Mutating a nanobody against a lipoyl-binding domain-containing protein from Aquimarina

Target sequence: METQEEKIMKELIKMPSAMEEPMRIGDICHLRNSKVKKGDIIIIIESENYYMEIEAPINGLIQYNVEKNQLVMTGDLLCTIDKEQDIRI

Starting nanobody: QVQLQESGGGLVQPGGSLRLSCAASGSIDGAEQVGWYRQVPGKERELVATIDKGGIKIFADSARGRFTISRGNAKNTVYLQMNNLKPEDTAVYYCWSLWLGGGITDTWGQGTQVTVSS

Modelled complex:
Amino acid sequence: METQEEKIMKELIKMPSAMEEPMRIGDICHLRNSKVKKGDIIIIIESENYYMEIEAPINGLIQYNVEKNQLVMTGDLLCTIDKEQDIRI
Amino acid sequence: QVQLQESGGGLVQPGGSLRLSCAASGSIDGAEQVGWYRQVPGKERELVATIDKGGIKIFADSARGRFTISRGNAKNTVYLQMNNLKPEDTAVYYCWSLWLGGGITDTWGQGTQVTVSS
């Protein structure tokens, strides 16, 4: 479930259109609740002959909604990235 | 409509690196996909790496962990960085772009030879 506050602070990363579907999650590249930087590879998605690199579009804390070997199709939610406030303790 | 010209191919020893460059005669910002295919004589061209309008990158599994693809800042260049080259990477490498609008059209470069041999 998505709230207005979550949309403002949260980036949804969905399975993009690909030439071959379904594809399989090959790698979950970071630990849950870990920090990622824009451009970091966060998920590898595979088919028999090809693979796709998904990069983080923003800095933040990553949460995965898929697991290794899970089949995915266009539009499936892969992960979310929570943009942190600049104030840190 | 745009013309594509590859450079950077050559002879390299196994384990070596090469960077291929593709220069377009105009902006390729509007292309649906841009990237690289390769062809071994007697075989069909195969995808090596592509990047789409949204920045999604697709690679041949045989290139895993060894190749990267990027756009240049000038919006008319595409690069293929090839590391840890193997003899089976020997091929003619073609720059390629895909365009949508009234139909699907491809544009190809002339090709650059990459030879990996000791």

The site centred on the target strand from Tyr50 to Glu55. In the binder's CDR2, Lys57 and Phe59 formed backbone hydrogen bonds with target Glu53 and Tyr51, and Lys57 made a salt bridge to target Glu55. Binder Ile56 lay against target Pro16 and Met52, and binder Ile58 against target Tyr50 and Met52. From the framework, Leu47 touched target Tyr50, Asp61 shared a backbone hydrogen bond with target Asn49, and Arg64 met target Glu46 and Tyr51.

Residues are numbered sequentially along each chain, not by an antibody scheme. All structures and outcomes were computed, and none was checked by experiment.

1. F59D scored far below the starting design, the first baseline. Binder Phe59 had rested against target Tyr51 and Glu53, and with aspartate the model found no reliable pose. Removing the ring and putting a negative charge near target Glu53 probably both contributed.

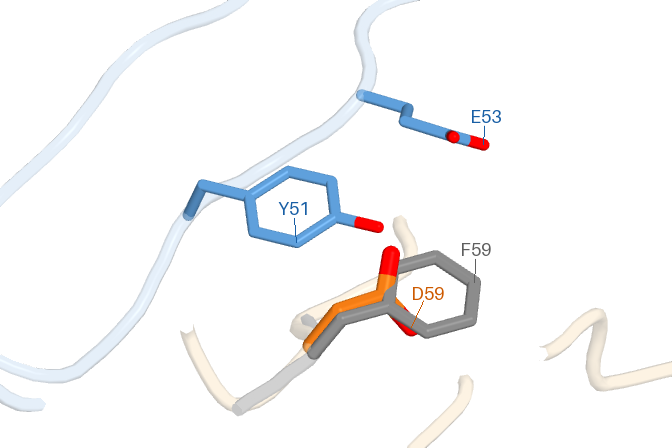
F59D laid onto the earlier design's pose, with the old side chain gray, the new one orange, and target Tyr51 and Glu53 blue. Throughout, dashed lines are the polar contacts of just the one model drawn; some don't hold up in repeat predictions, and the text doesn't count them.

2. K57V was predicted to bind worse, and the complex could not be placed with confidence. Valine cannot replace the lysine's salt bridge to target Glu55, a likely reason for the decline.

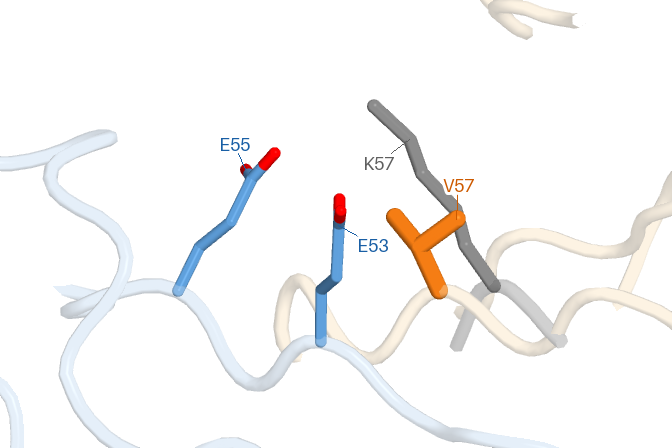
K57V beside target Glu53 and Glu55.

3. L98E ranked higher and became the baseline. Neither leucine nor glutamate at this CDR3 position touched the target consistently. Elsewhere, binder Asp61 gained packing against target Asn49, but no direct contact explained the improvement.

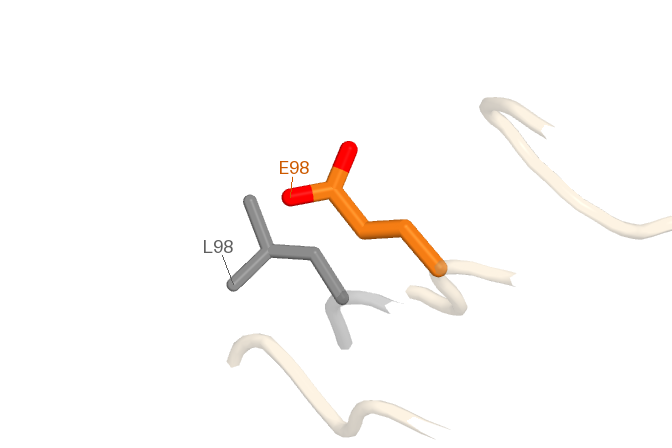
L98E, with no target residue near enough to be drawn.

4. I56R with F59E was expected to hurt greatly. Binder Ile56 had touched target Pro16 and Ile54 in the baseline, so two nonpolar contact residues became charged at once, and no dependable pose remained. Glutamate may have been repelled by target Glu53, though the two effects could not be separated.

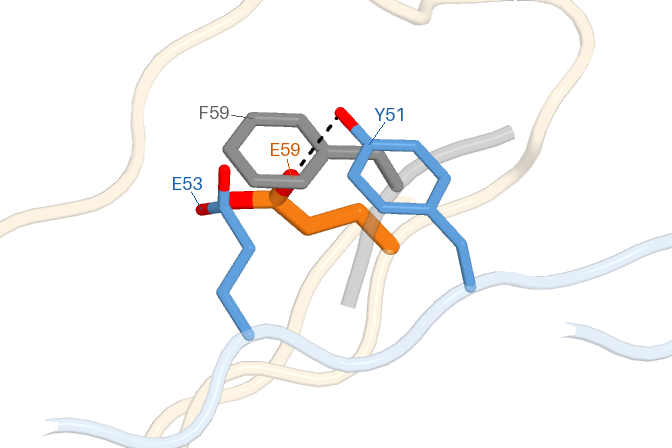
F59E near target Tyr51 and Glu53.

5. I58D made binding far less likely, by the model, and left the pose uncertain. The isoleucine had lain against target Met52. Burying a carboxylate beside that nonpolar side chain would probably strip it of water without supplying a partner charge.

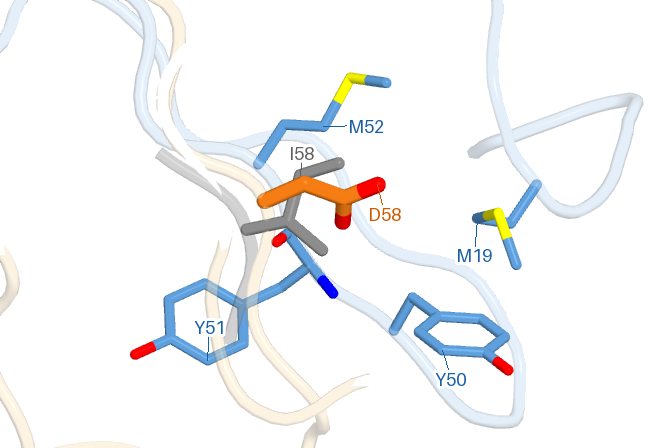
I58D among target Met19, Tyr50, Tyr51 and Met52.

6. I58P with F59L ranked far lower, with no trustworthy pose. Proline restricts the backbone and may have distorted the binder segment paired with the target strand, while leucine removed the aromatic ring beside target Tyr51. Either could have been responsible.

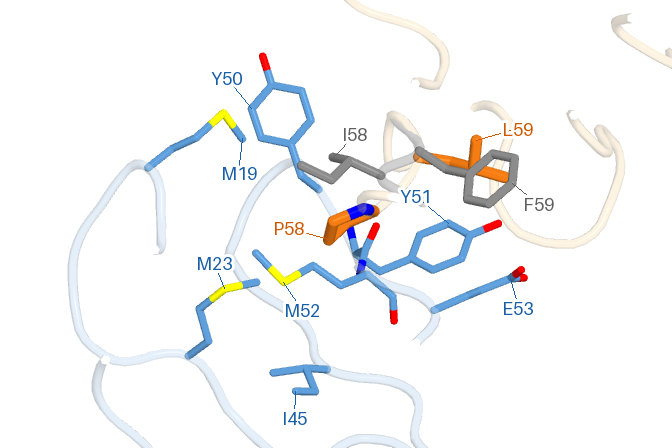
I58P and F59L laid onto the earlier design's pose, near target Tyr50, Tyr51, Met52 and Glu53.

7. K57R was predicted to bind better and joined L98E in the baseline. Arginine kept both of the lysine's interactions, the backbone hydrogen bond to target Glu53 and the salt bridge to target Glu55. Its broad guanidinium group may engage the carboxylate more favorably, although the contacts showed no difference.

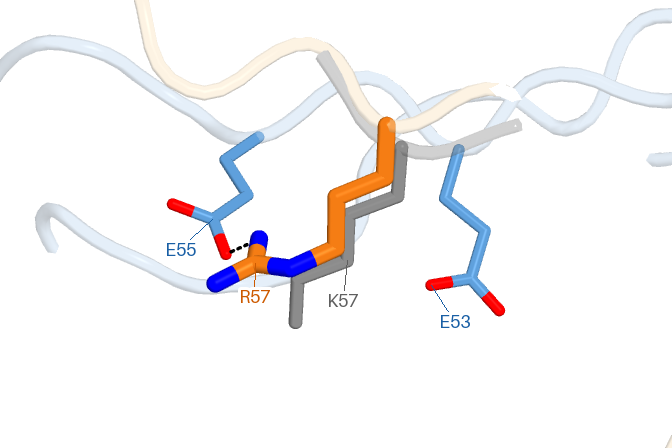
K57R beside target Glu53 and Glu55.

8. I58Q with F59V scored far below the baseline. Binder Gln58 retained target Met52, reached target Ala18 and Met19, and hydrogen-bonded to the latter's backbone, while binder Ala60 gained contact with target Tyr50. Binder Val59 still held target Tyr51 but lost Glu53. The added contacts apparently did not offset the missing ring, the more polar residue at 58, or both.

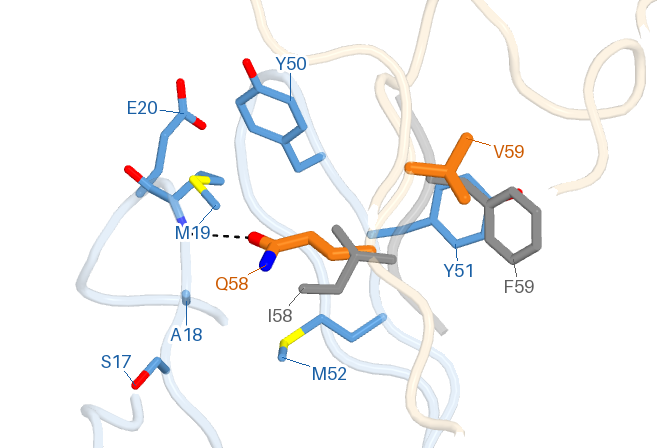
I58Q and F59V with target Ala18, Met19, Tyr50, Tyr51 and Met52.

9. G55N with I58V was expected to help, and both mutations were carried forward. Binder Gly55 had only grazed target Glu53 and Glu55, whereas asparagine settled against the latter. Binder Val58 touched target Tyr50 as well as Met52, preserving the branched, nonpolar character that suits a strand. Neither mutation could be credited alone.

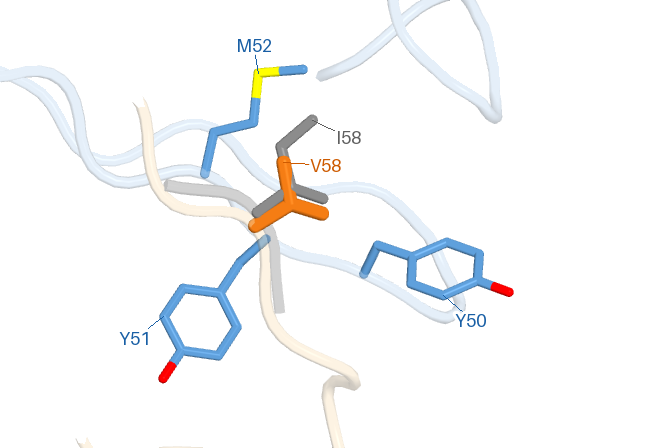
I58V beside target Tyr50, Tyr51 and Met52.

10. R57T ranked lower. Threonine kept the backbone pairing with target Glu53 and added another hydrogen bond to it, but the salt bridge to target Glu55 disappeared, as did the packing of binder Asp61 against target Asn49. Like K57V, this suggested that a long, positive side chain mattered here.

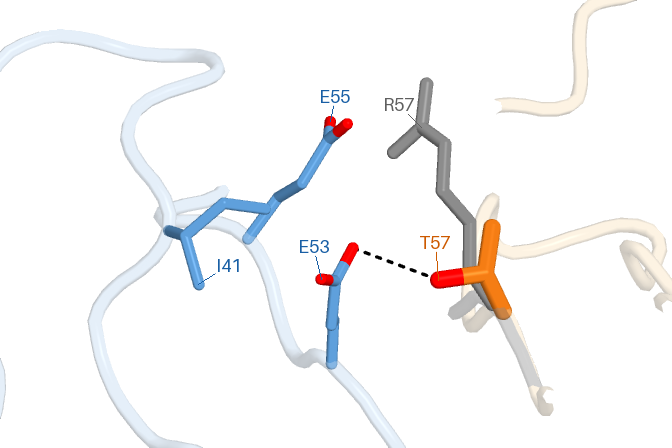
R57T with target Ile41, Glu53 and Glu55.

11. R57I with F59L was predicted to bind far worse, and the model could not settle on a pose. The pair removed both the charge facing target Glu55 and the ring against target Tyr51, and aliphatic replacements seemingly did not compensate.

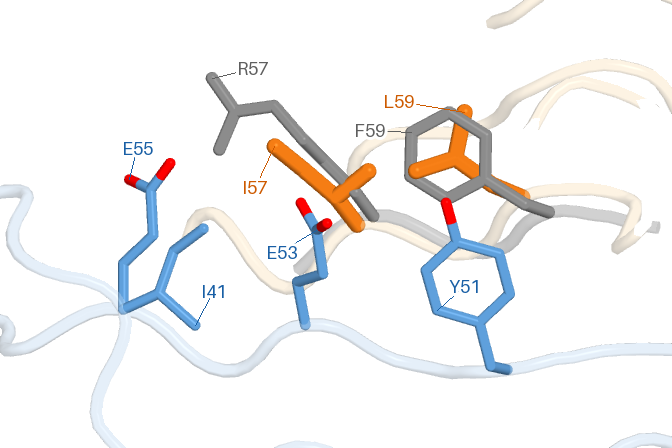
R57I and F59L with target Ile41, Tyr51, Glu53 and Glu55.

12. I56E with V58I scored below the baseline. Binder Glu56 kept the contact with target Pro16 and added Ile54, while binder Ile58 touched the same residues as valine. A charge between nonpolar neighbours was a plausible cost, but undoing I58V may also have counted.

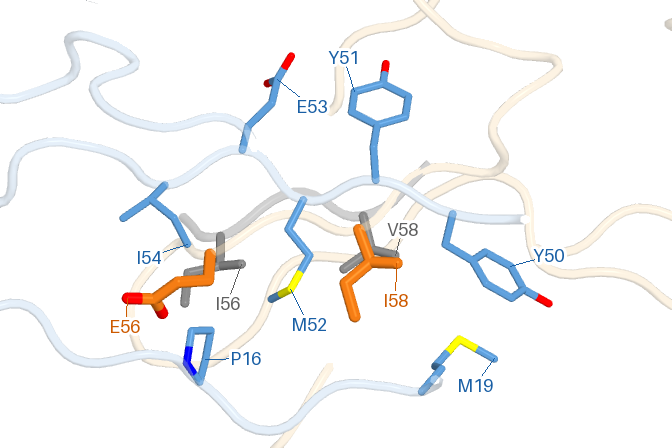
I56E and V58I near target Pro16, Tyr50, Met52 and Ile54.

13. R57M with F59M was less likely to bind, by the model. Both backbone hydrogen bonds survived. However, binder Met57 merely rested against target Glu55, with no salt bridge, and binder Met59 touched target Tyr51 but no longer Glu53. Backbone pairing thus appeared to need support from the side chains.

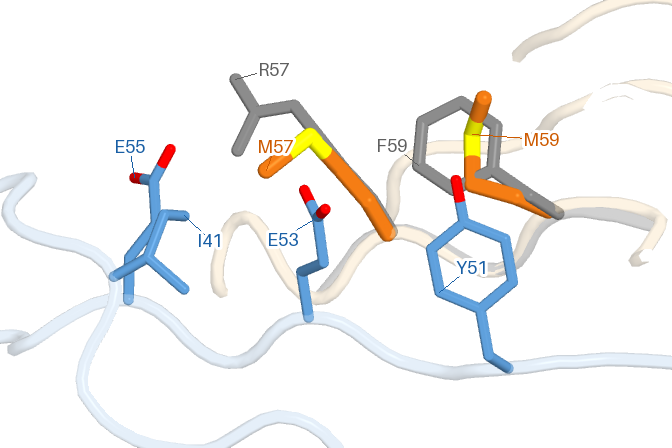
R57M and F59M with target Ile41, Tyr51, Glu53 and Glu55.

14. V58A with F59M ranked far lower. Binder Ala58 kept target Tyr50 but lost Met52, and binder Met59 again lost target Glu53. Binder Arg57 gained a salt bridge to that glutamate, while binder Asp61 stopped packing against target Asn49. Thinner nonpolar coverage of the strand probably outweighed the extra charge pair.

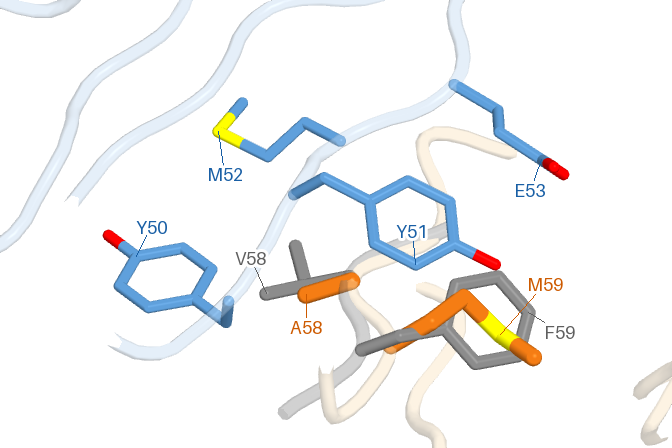
V58A and F59M along target Tyr50, Tyr51, Met52 and Glu53.

15. V58P was expected to hurt severely and gave no reliable pose. The valine had touched target Tyr50 and Met52 from between two binder residues that hydrogen-bonded to the target backbone. Proline alone was enough to do the damage, probably because it fits poorly within a paired strand.

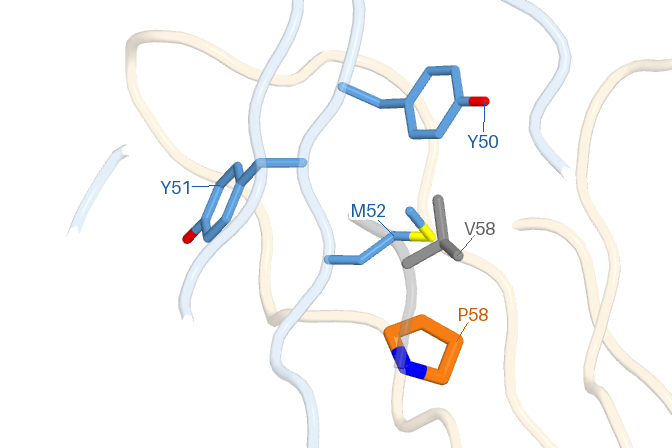
V58P beside target Tyr50, Tyr51 and Met52.

16. R57Y with V58Y scored far below the baseline, and the binder's placement became uncertain. One tyrosine removed the charge that paired with target Glu55, and the other may have been too bulky for the valine's place beside target Met52.

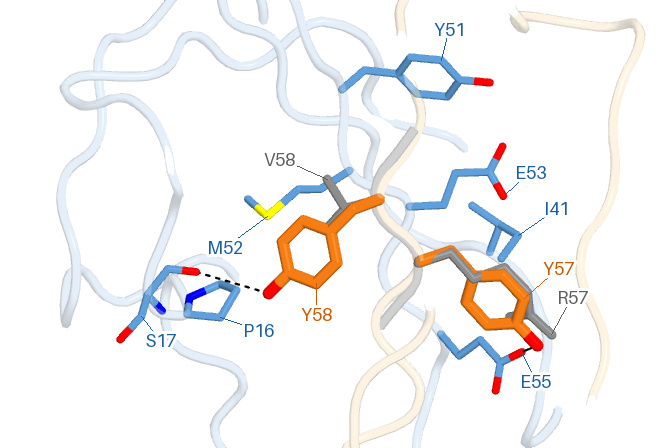
R57Y and V58Y near target Pro16, Tyr51, Met52, Glu53 and Glu55.

17. F59W was predicted to bind much worse. Tryptophan preserved the backbone bond to target Tyr51 and the packing against Tyr51 and Glu53, and even added a hydrogen bond to Glu53. The contacts did not explain the loss, though the larger ring may have fitted less comfortably.

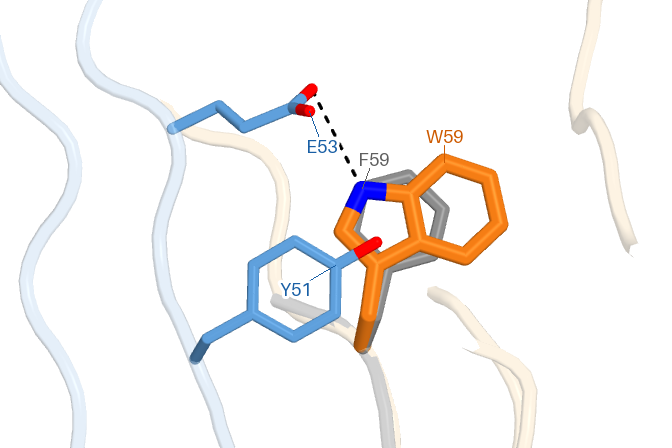
F59W against target Tyr51 and Glu53.

18. V58F with F59L made binding much less likely, by the model. Binder Phe58 kept target Met52 but exchanged Tyr50 for Ala18, while binder Leu59 retained all of the original ring's partners. Excess bulk at 58 or loss of a flat surface at 59 could have accounted for the result.

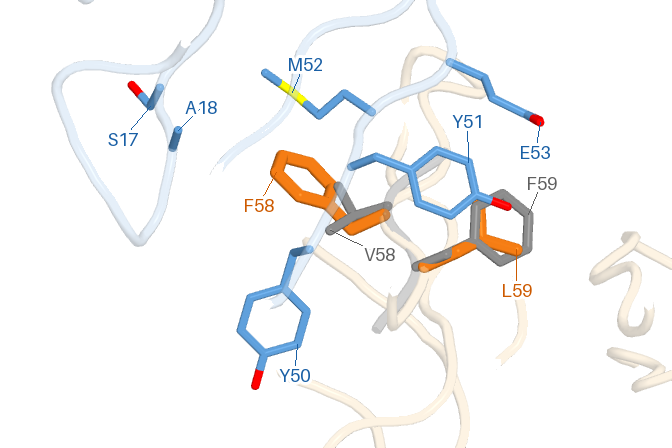
V58F and F59L with target Ala18, Tyr50, Tyr51, Met52 and Glu53.

19. D52L with K53D ranked higher and became the baseline. Neither original CDR2 residue had made a lasting target contact. Binder Leu52 now reached target Pro16, binder Ile56 gained target Ile54, and binder Asp53 still had no steady partner. Extending the nonpolar patch was a plausible benefit, but neither mutation was tested alone.

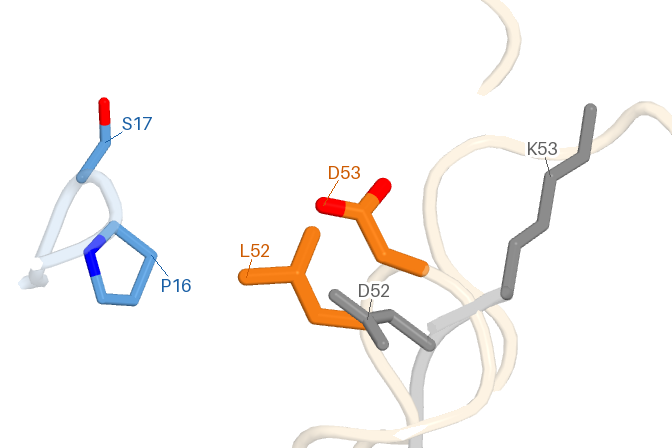
D52L and K53D near target Pro16 and Ser17.

The best design combined D52L, K53D, G55N, K57R, I58V and L98E. It ranked far higher than the start and had a confidently predicted interface, in which binder Asn55 also hydrogen-bonded to the backbone of target Glu55.

Final nanobody: QVQLQESGGGLVQPGGSLRLSCAASGSIDGAEQVGWYRQVPGKERELVATILDGNIRVFADSARGRFTISRGNAKNTVYLQMNNLKPEDTAVYYCWSEWLGGGITDTWGQGTQVTVSS

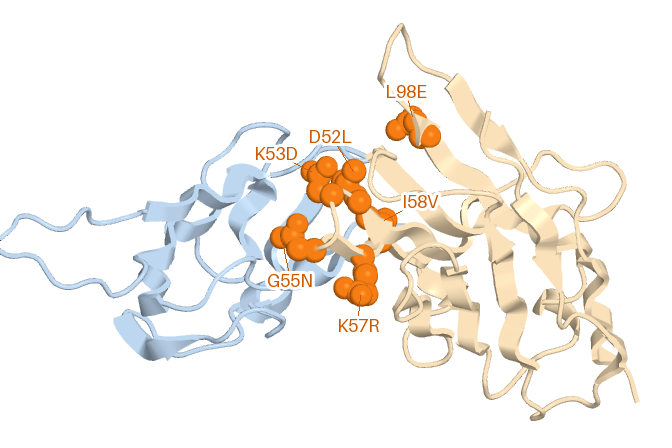
The final complex, with the target pale blue, the binder pale orange, and side chains that differ from the start as orange spheres.

Against this target, the predictions favored a binder whose backbone paired through positions 55, 57, 59 and 61 with target Glu55, Glu53, Tyr51 and Asn49. Binder position 57 did best with a positive charge facing target Glu55, arginine above lysine. Position 58 suited a compact, branched, nonpolar residue against target Met52, and position 59 suited phenylalanine against target Tyr51. The best design also covered target Pro16 with Leu52 and Ile56, and kept the framework contacts of Leu47 and Arg64, which were never varied.

The predictions disfavored neutral residues at binder position 57, aspartate or proline at 58, and every variant that replaced Phe59, even with tryptophan. Charge at 56 and alanine, glutamine or aromatic residues at 58 also looked unfavorable, though only in paired mutations. Extra contacts did not rescue variants that gave up the preferred side chains at 57 to 59.